# Nanobody swaps against a Culex pipiens odorant-binding protein

The target is general odorant-binding protein 66-like isoform X1, from the Culex pipiens complex.

Target sequence: MLTTVALGFLVLSLHQANSQECIDRKKYEAQVNACCDFPQFFTSPSTYQRQACQEELKNMALDRNNQVVCAVKCQMEKQGILEKDRVDVKKSNELTKHLDEETRDVMARLIEMCVRITNEQRSHLTKTQYKCSFFAYGFLLCLTEKMRANCPDKYWKSGGICDQWDKLGYCDDGN

Starting nanobody, numbered sequentially along the chain: QVQLQESGGGLVQAGGSLRLSCAASGNMKITLMIGWYRQAPGKEREFVAAIYLYLHALYADSVKGRFTISRDNAKNTVYLQMNSLKPEDTAVYYCASWVSQYWGQGTQVTVSS

Predicted structure:
Amino acid sequence: MLTTVALGFLVLSLHQANSQECIDRKKYEAQVNACCDFPQFFTSPSTYQRQACQEELKNMALDRNNQVVCAVKCQMEKQGILEKDRVDVKKSNELTKHLDEETRDVMARLIEMCVRITNEQRSHLTKTQYKCSFFAYGFLLCLTEKMRANCPDKYWKSGGICDQWDKLGYCDDGN
Amino acid sequence: QVQLQESGGGLVQAGGSLRLSCAASGNMKITLMIGWYRQAPGKEREFVAAIYLYLHALYADSVKGRFTISRDNAKNTVYLQMNSLKPEDTAVYYCASWVSQYWGQGTQVTVSS
């Protein structure tokens, strides 16, 4: 009797502990994405480069989703990162000179890795429903995900939700 | 570490439907893109569909109009709804975090004529 009640109580206690250890990522998405607080990958475009892309995009009468895809493409082309859906690795690395040496070395590896990955995926990145090739945006997302996956310690923000990284997930709500 | 697990494969007659699921575990920290790839016997693995974030669905030409990819962020699951299946859709279907290069073990889809 007492052993059965203790086992029942223990099971409830373990269930509560498991629920307390699952932190629902949906509630903290912005904070979780900010745990790796890395610097801007490439030097900022010049005022002229930004204005040229703004004018090109205005003339295209784009909806919201196409604005994002086309803006990234235009900006990377104006900075020389990209030409006809091909990354210029040398120019891309030159645009990381605002970063310290350790971070530039990380960026060089990520650029090389993401060039390979996007090239392997070229056919579906360039043949899409968007008015501009998705290739540039895909390259940016690759760099972002790879940086977050390989976050240098100096860019990791200790504290808050980031200290509980291993407990983050989509918690079972029984619904 | 992200782990990917496929389910929902099976045997179906031509013209039928299947729904594949890809559940990502390991706290979902790196999931900017999840996609489906397939490999038929004696062929190289090929792209089927991918979803970037929540809105950017991309499809191979061979499946456009028949397959639909979707993402349920509440369950951290990506679905591939496969309609109007053809014998040439027979393959092992893999889900992958395209950018992170994590792959599931695959699920067999067999479409009989």
């Amino acid at each position: 009797m007492l052993t059965t009640v203790a086992l029942g109580f223990l099971v409830l206690s373990l269930h509560q502990a498991n629920s307390q250890e699952c932190i629902d990522r949906k509630k903290y998405e912005a904070q979780v994405n900010a745990c790796c607080d890395f610097p801007q990958f490439f030097t900022s475009p010049s005022t002229y480069q930004r204005q040229a892309c703004q004018e090109e995009l205005k003339n295209m009468a784009l909806d919201r989703n196409n604005q994002v895809v086309c803006a990234v493409k235009c900006q990377m082309e104006k900075q020389g990162i990209l030409e006809k859906d091909r990354v210029d690795v040398k120019k891309s690395n030159e645009l990381t000179k605002h970063l310290d040496e350790e971070t530039r070395d990380v960026m060089a590896r990520l650029i090389e890795m993401c060039v390979r990955i996007t090239n392997e995926q070229r056919s579906h990145l360039t043949k899409t429903q968007y008015k501009c090739s998705f290739f540039a945006y895909g390259f940016l997302l690759c760099l972002t995900e790879k940086m977050r996956a390989n976050c240098p310690d100096k860019y990791w923000k200790s504290g808050g939700i980031c200290d509980q990284w291993d407990k983050l997930g989509y918690c079972d709500d029984g619904n | 570490q992200v782990q990917l697990q496929e389910s929902g494969g099976g045997l179906v007659q031509a013209g039928g439907s299947l729904r594949l699921s890809c559940a990502a575990s390991g706290n979902m920290k790196i999931t900017l893109m999840i996609g489906w790839y397939r490999q038929a016997p004696g062929k190289e693995r090929e792209f089927v569909a991918a979803i970037y974030l929540y809105l950017h669905a991309l499809y191979a030409d061979s499946v456009k109009g028949r397959f639909t990819i979707s993402r349920d962020n509440a369950k951290n699951t990506v679905y591939l709804q496969m309609n109007s299946l053809k014998p040439e859709d027979t393959a092992v279907y893999y889900c992958a975090s395209w950018v992170s290069q994590y792959w599931g073990q695959g699920t067999q889809v067999t479409v009989s004529s």

All structures and outcomes here are computational predictions, and none has been tested experimentally.

## Trial 1: p.Lys29Tyr, p.Trp98Val and p.Val99Phe

Together, these swaps are predicted to stabilize the complex greatly, and the variant becomes the working design.

In CDR1, Lys29 touched only the target's Trp165. Tyr29 also reaches Val32, Cys35, Arg148 and Trp156, and hydrogen-bonds to the Cys36 backbone. In CDR3, Val98 gives up tryptophan's packing but has a backbone hydrogen bond to target Gln121. Phe99 keeps valine's contacts with target Cys142 and Glu145 and adds Ile117, Gly138 and Leu141. Both new rings plausibly bury more nonpolar surface, but the pose also shifts, and no swap can take the credit alone.

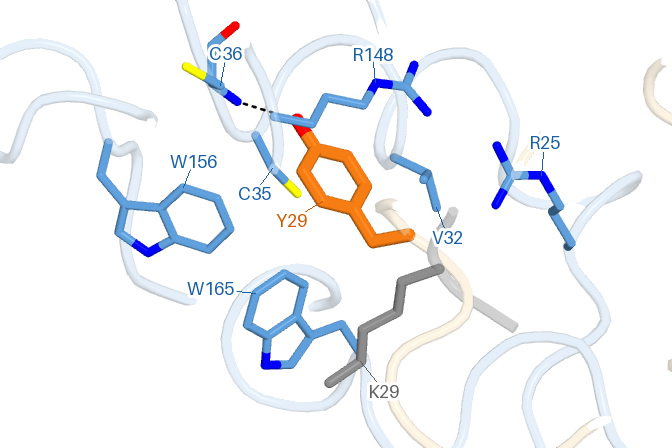
The p.Lys29Tyr swap, old side chain in gray and new in orange, with target residues including Val32, Arg148, Trp156 and Trp165 in blue. Each close-up shows one of several predicted models, with close polar atoms joined by dashes; the text goes by what most predictions agree on, which may be fewer bonds.

## Trial 2: p.Tyr52Phe

This CDR2 swap underperforms in silico and is dropped.

Phe52 keeps tyrosine's contact with target Leu141 and adds Tyr137, while the binder's Asp61 loses its salt bridge to target Lys127. The deleted hydroxyl had no apparent hydrogen-bond partner on the target, so the local contacts don't explain the decline.

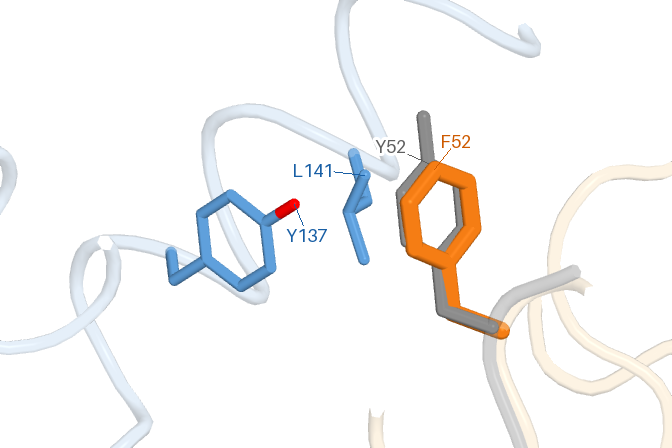
The p.Tyr52Phe swap with target Tyr137 and Leu141.

## Trial 3: p.Leu32Asp

With this CDR1 swap, the nanobody is expected to be a much weaker binder, so Leu32 stays.

Leucine lay against target Glu145 and Arg148, with a backbone hydrogen bond to Glu145. Aspartate loses that bond and puts a negative charge beside the glutamate. The pose moves, and the binder's Tyr29 lets go of target Cys35, Cys36 and Trp156. Charge repulsion in this arrangement is a likely cause.

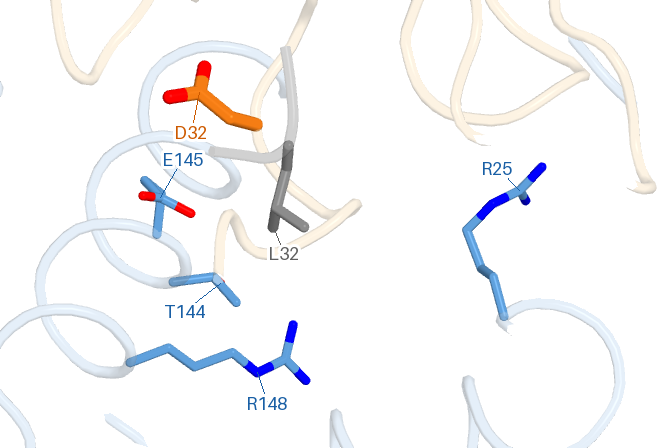
The p.Leu32Asp swap with target Arg25, Thr144, Glu145 and Arg148.

## Trial 4: p.Leu32Val, p.Tyr54Val and p.Phe99Ile

The combination underperforms badly in silico and is discarded.

All three side chains become smaller and beta-branched. Previously, Leu32 met target Glu145 and Arg148, Tyr54 in CDR2 met Lys26, and Phe99 covered the patch around Leu141. Lost packing is plausible, but the variant cannot be placed reliably, so its contacts are unknown.

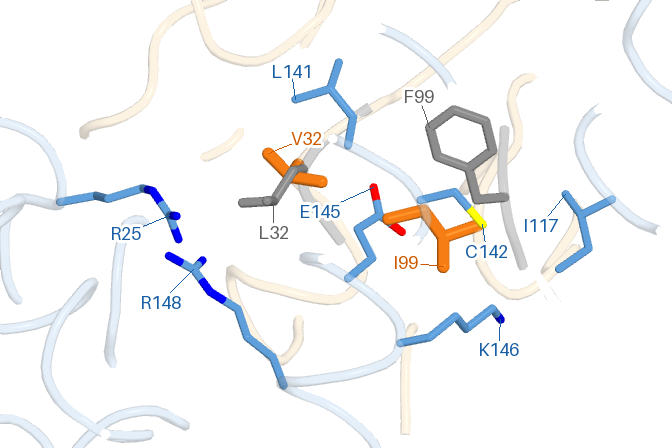
The p.Phe99Ile and p.Leu32Val swaps laid onto the earlier design's pose, with target residues including Leu141, Cys142, Glu145 and Arg148.

## Trial 5: p.Gly26Pro, p.Leu32Lys and p.Tyr59Leu

These swaps are predicted to destabilize the complex severely, and none is kept.

Gly26 in CDR1 only grazed target Trp165 and Asp166, as Tyr59 in CDR2 did Gln129. Proline restricts the backbone, and lysine brings a positive charge to a position that bordered target Arg148 as well as Glu145. Either could matter, but the modelled pose is too uncertain to say.

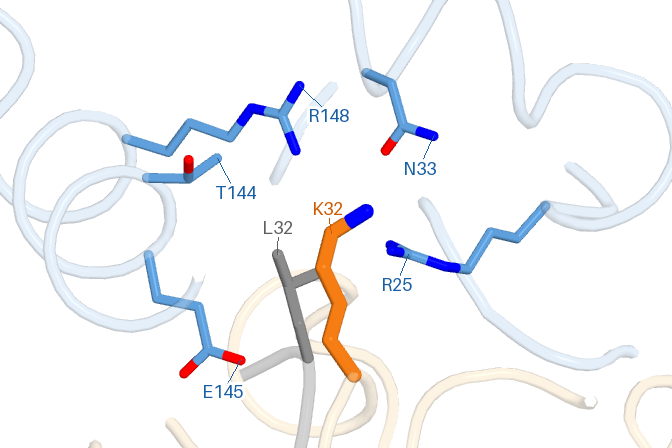
The p.Leu32Lys swap with target residues including Glu145 and Arg148.

## Trial 6: p.Phe99Leu

A much weaker binder is expected from this swap, and Phe99 remains.

Leu99 still touches target Leu141 and Cys142, but loses Ile117, Gly138, Glu145 and the backbone hydrogen bond to Lys146. The pose shifts and CDR1 sheds contacts too. This single change suggests that the site needs the ring's size and shape as well as its hydrophobicity.

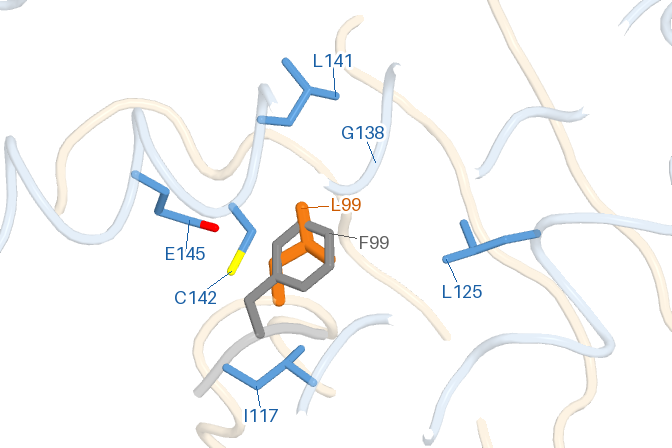
The p.Phe99Leu swap with target residues including Ile117, Gly138, Leu141 and Cys142.

## Trial 7: p.Met33Ser

This CDR1 swap outperforms the working design by a wide margin in silico and replaces it.

Met33 rested against target Phe134, with a backbone hydrogen bond to Glu145. Serine keeps that bond and adds one from its hydroxyl. As the pose adjusts, the binder's Tyr52 meets target Phe134, and its Leu53 and Tyr54 meet Leu141, although Tyr29 leaves target Cys35 and Cys36. The smaller, polar side chain may both suit the glutamate and let CDR2 settle in.

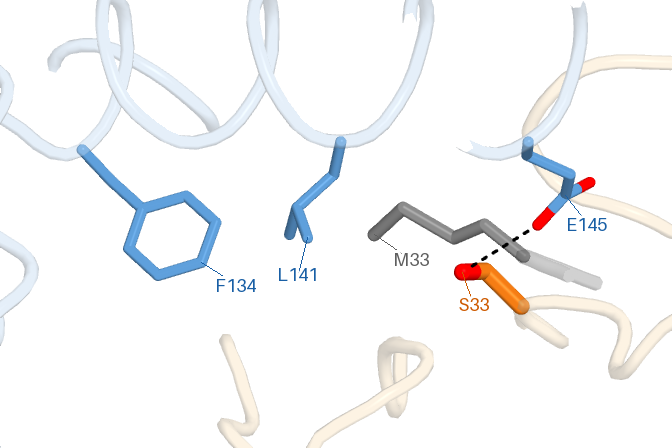
The p.Met33Ser swap with target Phe134, Leu141 and Glu145.

## Trial 8: p.Ser33Ile

Isoleucine is predicted to destabilize the complex and is not adopted.

It touches target Leu141 but forfeits serine's hydrogen bonds to Glu145. The binder's Tyr54 also loses its hold on target Leu141 and Arg148. The added nonpolar contact apparently fails to compensate.

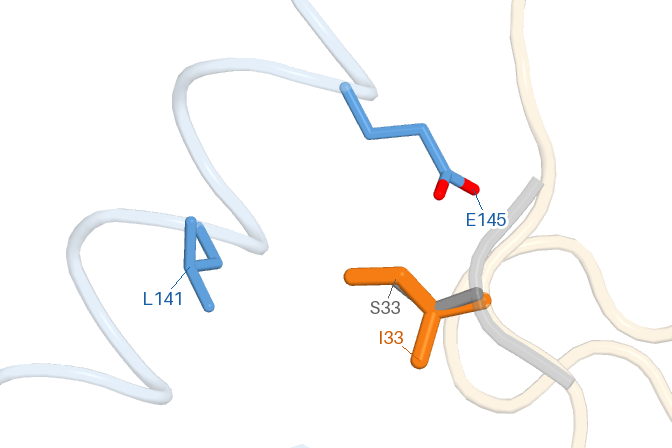
The p.Ser33Ile swap with target Leu141 and Glu145.

## Trial 9: p.Ser33Thr

Threonine underperforms in silico, so serine stays.

Its backbone and hydroxyl both still hydrogen-bond to target Glu145, and the contacts don't account for the drop. The extra methyl group may fit poorly; a hydroxyl alone does not seem sufficient.

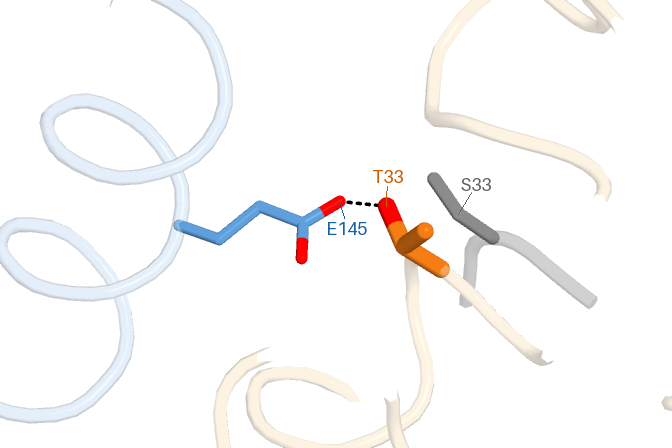
The p.Ser33Thr swap with target Glu145.

## Trial 10: p.Leu32Phe

Predicted stability is essentially unchanged by this swap, and the working design keeps leucine.

Where Leu32 touched target Glu145, the ring lies against Arg25 and Glu29. The binder's Ser33 loses its hydrogen bonds to Glu145. The new packing may offset that loss, or those bonds may be only part of serine's value.

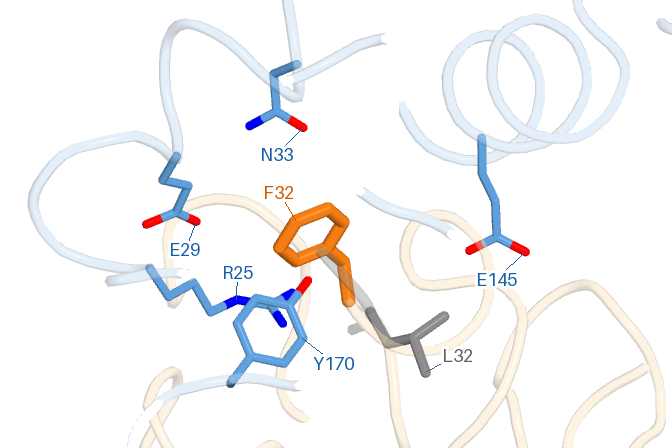
The p.Leu32Phe swap with target residues including Arg25, Glu29 and Glu145.

## Trial 11: p.Tyr52Glu

This swap is predicted to destabilize the complex sharply and is rejected.

Tyr52 sits against target Phe134 and Leu141. Glutamate keeps Leu141 and hydrogen-bonds to Tyr137, but loses Phe134. Partly burying a carboxylate among nonpolar side chains probably costs more than the hydrogen bond repays.

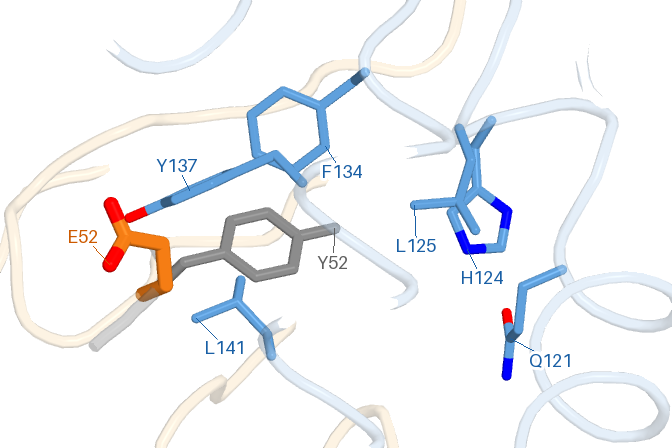
The p.Tyr52Glu swap with target residues including Phe134, Tyr137 and Leu141.

## Trial 12: p.Tyr29Gly, p.Thr31Ile and p.Leu32Asp

These CDR1 swaps are expected to give a weaker binder and are not carried forward.

Gly29 only brushes the target, abandoning tyrosine's packing against Val32, Arg148, Trp156 and Trp165. Ile31 loses threonine's hydrogen bond to target Glu29. Asp32 forms salt bridges with target Arg25 and Arg148, but also sits near the like-charged Glu29. The missing ring is a reasonable suspect, though this trial cannot separate the effects.

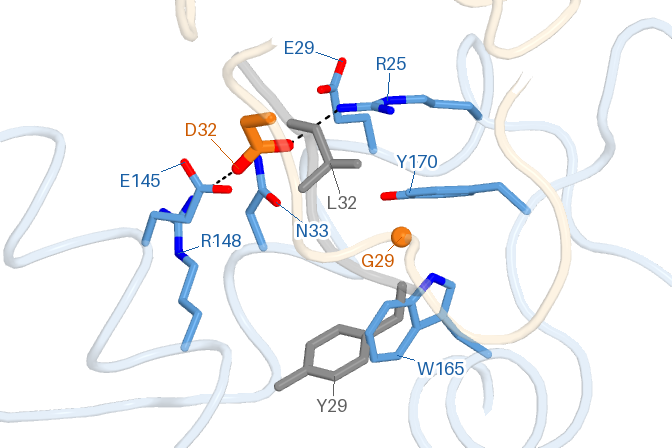
The p.Tyr29Gly and p.Leu32Asp swaps with target residues including Arg25, Glu29, Arg148 and Trp165.

## Trial 13: p.Ser33Ala

In silico, alanine underperforms serine and is set aside.

Ala33 makes only marginal contact with target Glu145, without serine's hydrogen bonds. The binder's Tyr54 loses target Leu141 and Arg148, and its Tyr29 loses Trp156. Small size alone seems not to hold the loops in the same arrangement.

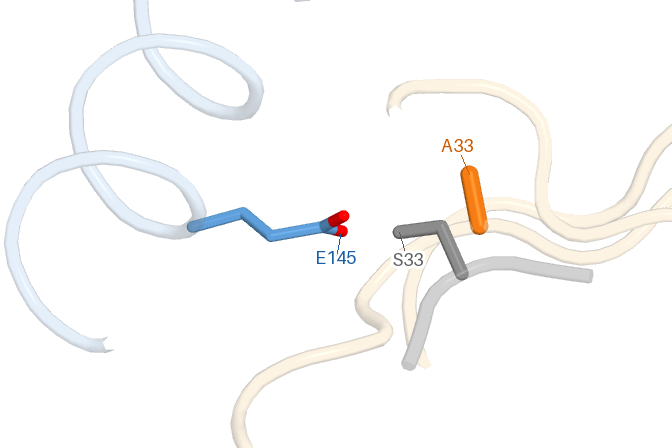
The p.Ser33Ala swap with target Glu145.

## Trial 14: p.Ser33Gly

A weaker binder is expected with glycine, leaving Ser33 in place.

Like alanine, it scarcely reaches target Glu145, and the binder's Tyr29 and Tyr54 lose the same contacts. Taken together, the variants suggest that this position prefers a side chain that is both small and polar.

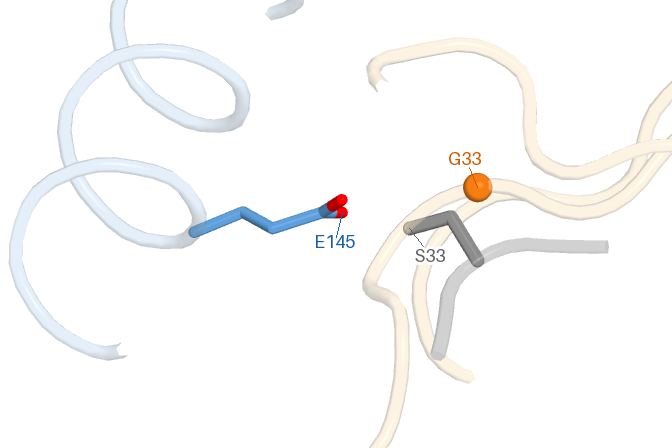
The p.Ser33Gly swap with target Glu145.

## Trial 15: p.Leu58Ala

This CDR2 swap is predicted to destabilize the complex greatly, so leucine is retained.

Leu58 nestles among target His124, Leu125, Gln129, Tyr130 and Phe134, whereas alanine reaches only Thr128. Shortening the side chain probably leaves a largely hydrophobic recess unfilled.

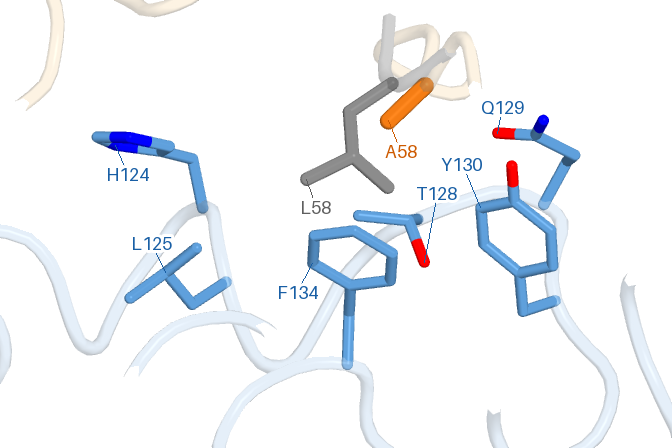
The p.Leu58Ala swap with target residues including His124, Leu125, Tyr130 and Phe134.

## Trial 16: p.His56Ile

The variant performs about equally in silico, and the working design is unchanged.

His56 in CDR2 touches target Tyr130, Phe134 and Tyr137 and hydrogen-bonds to the Asn65 backbone. Isoleucine meets the same residues without that bond, suggesting that filling the space matters more than polarity here.

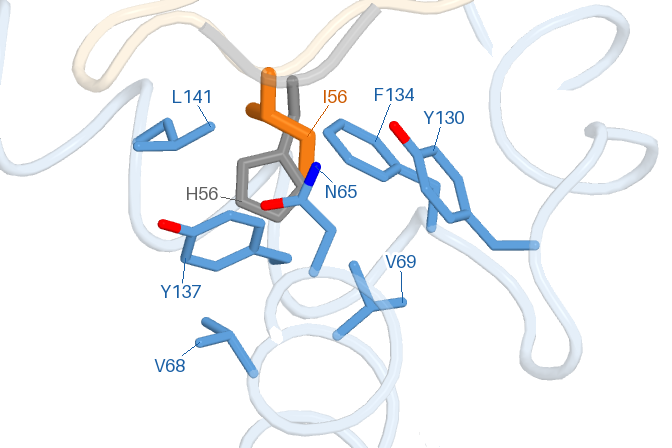
The p.His56Ile swap with target residues including Asn65, Tyr130, Phe134 and Tyr137.

## Trial 17: p.Tyr52Met

Methionine is expected to make a weaker binder and is not kept.

It touches target Phe134 and Leu141 just as tyrosine does, so the contacts offer no clear explanation. A flexible chain may fit less well than a ring, but phenylalanine's earlier decline suggests that aromaticity is not the whole story.

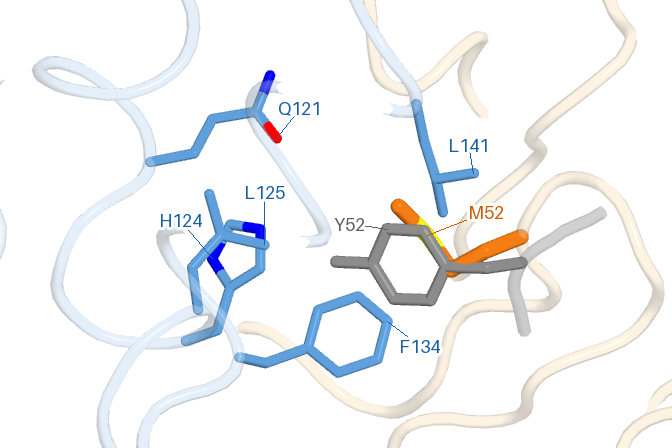
The p.Tyr52Met swap with target residues including Phe134 and Leu141.

## Trial 18: p.Leu32Asp

Made on the design carrying Ser33, this swap leaves predicted stability about the same and is not adopted.

Leu32 touched target Glu145; aspartate instead forms a salt bridge with Arg25, near the like-charged Glu29. The binder's Ser33 loses its hydrogen bonds to Glu145. In trial 3, the same swap sat beside Glu145 and was very costly, so its effect appears to depend on the pose and on finding a positive partner.

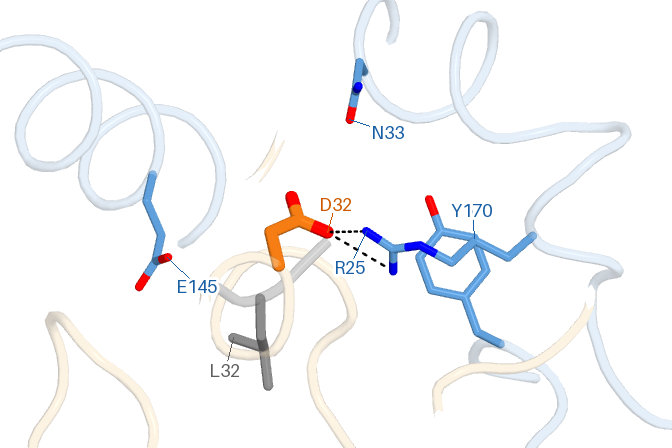
The p.Leu32Asp swap with target residues including Arg25 and Glu145.

## The final design

The best design overall comes from trial 7 and carries p.Lys29Tyr, p.Met33Ser, p.Trp98Val and p.Val99Phe. It is expected to be a much stronger binder than the starting nanobody, and its interface is modelled with confidence.

Final sequence: QVQLQESGGGLVQAGGSLRLSCAASGNMYITLSIGWYRQAPGKEREFVAAIYLYLHALYADSVKGRFTISRDNAKNTVYLQMNSLKPEDTAVYYCASVFSQYWGQGTQVTVSS

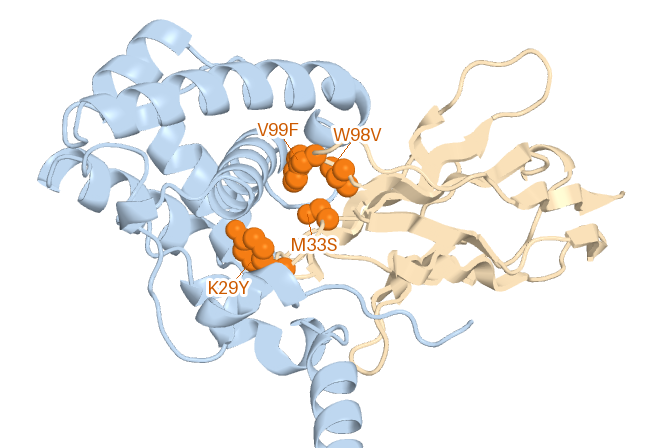
The final complex, with the target in pale blue, the binder in pale orange and side chains that differ from the start as orange spheres.

## What this target wants from a binder

The predictions favor substantial nonpolar or aromatic side chains at the main packing sites: binder Phe99 against target Leu141 and Cys142, Leu58 in the recess by Leu125, Tyr130 and Phe134, and Tyr52 against Phe134 and Leu141. Tyr29, beside target Trp156 and Trp165, also looks useful, though it was never changed alone.

At binder position 33, facing target Glu145, they favor serine over every alternative tried. Position 56 accepts isoleucine, and with Ser33 present, position 32 tolerates phenylalanine or aspartate, all without a clear gain.

They weigh against shrinking binder positions 58 or 99, replacing Tyr52 (especially with an acid), and placing a negative charge directly beside target Glu145.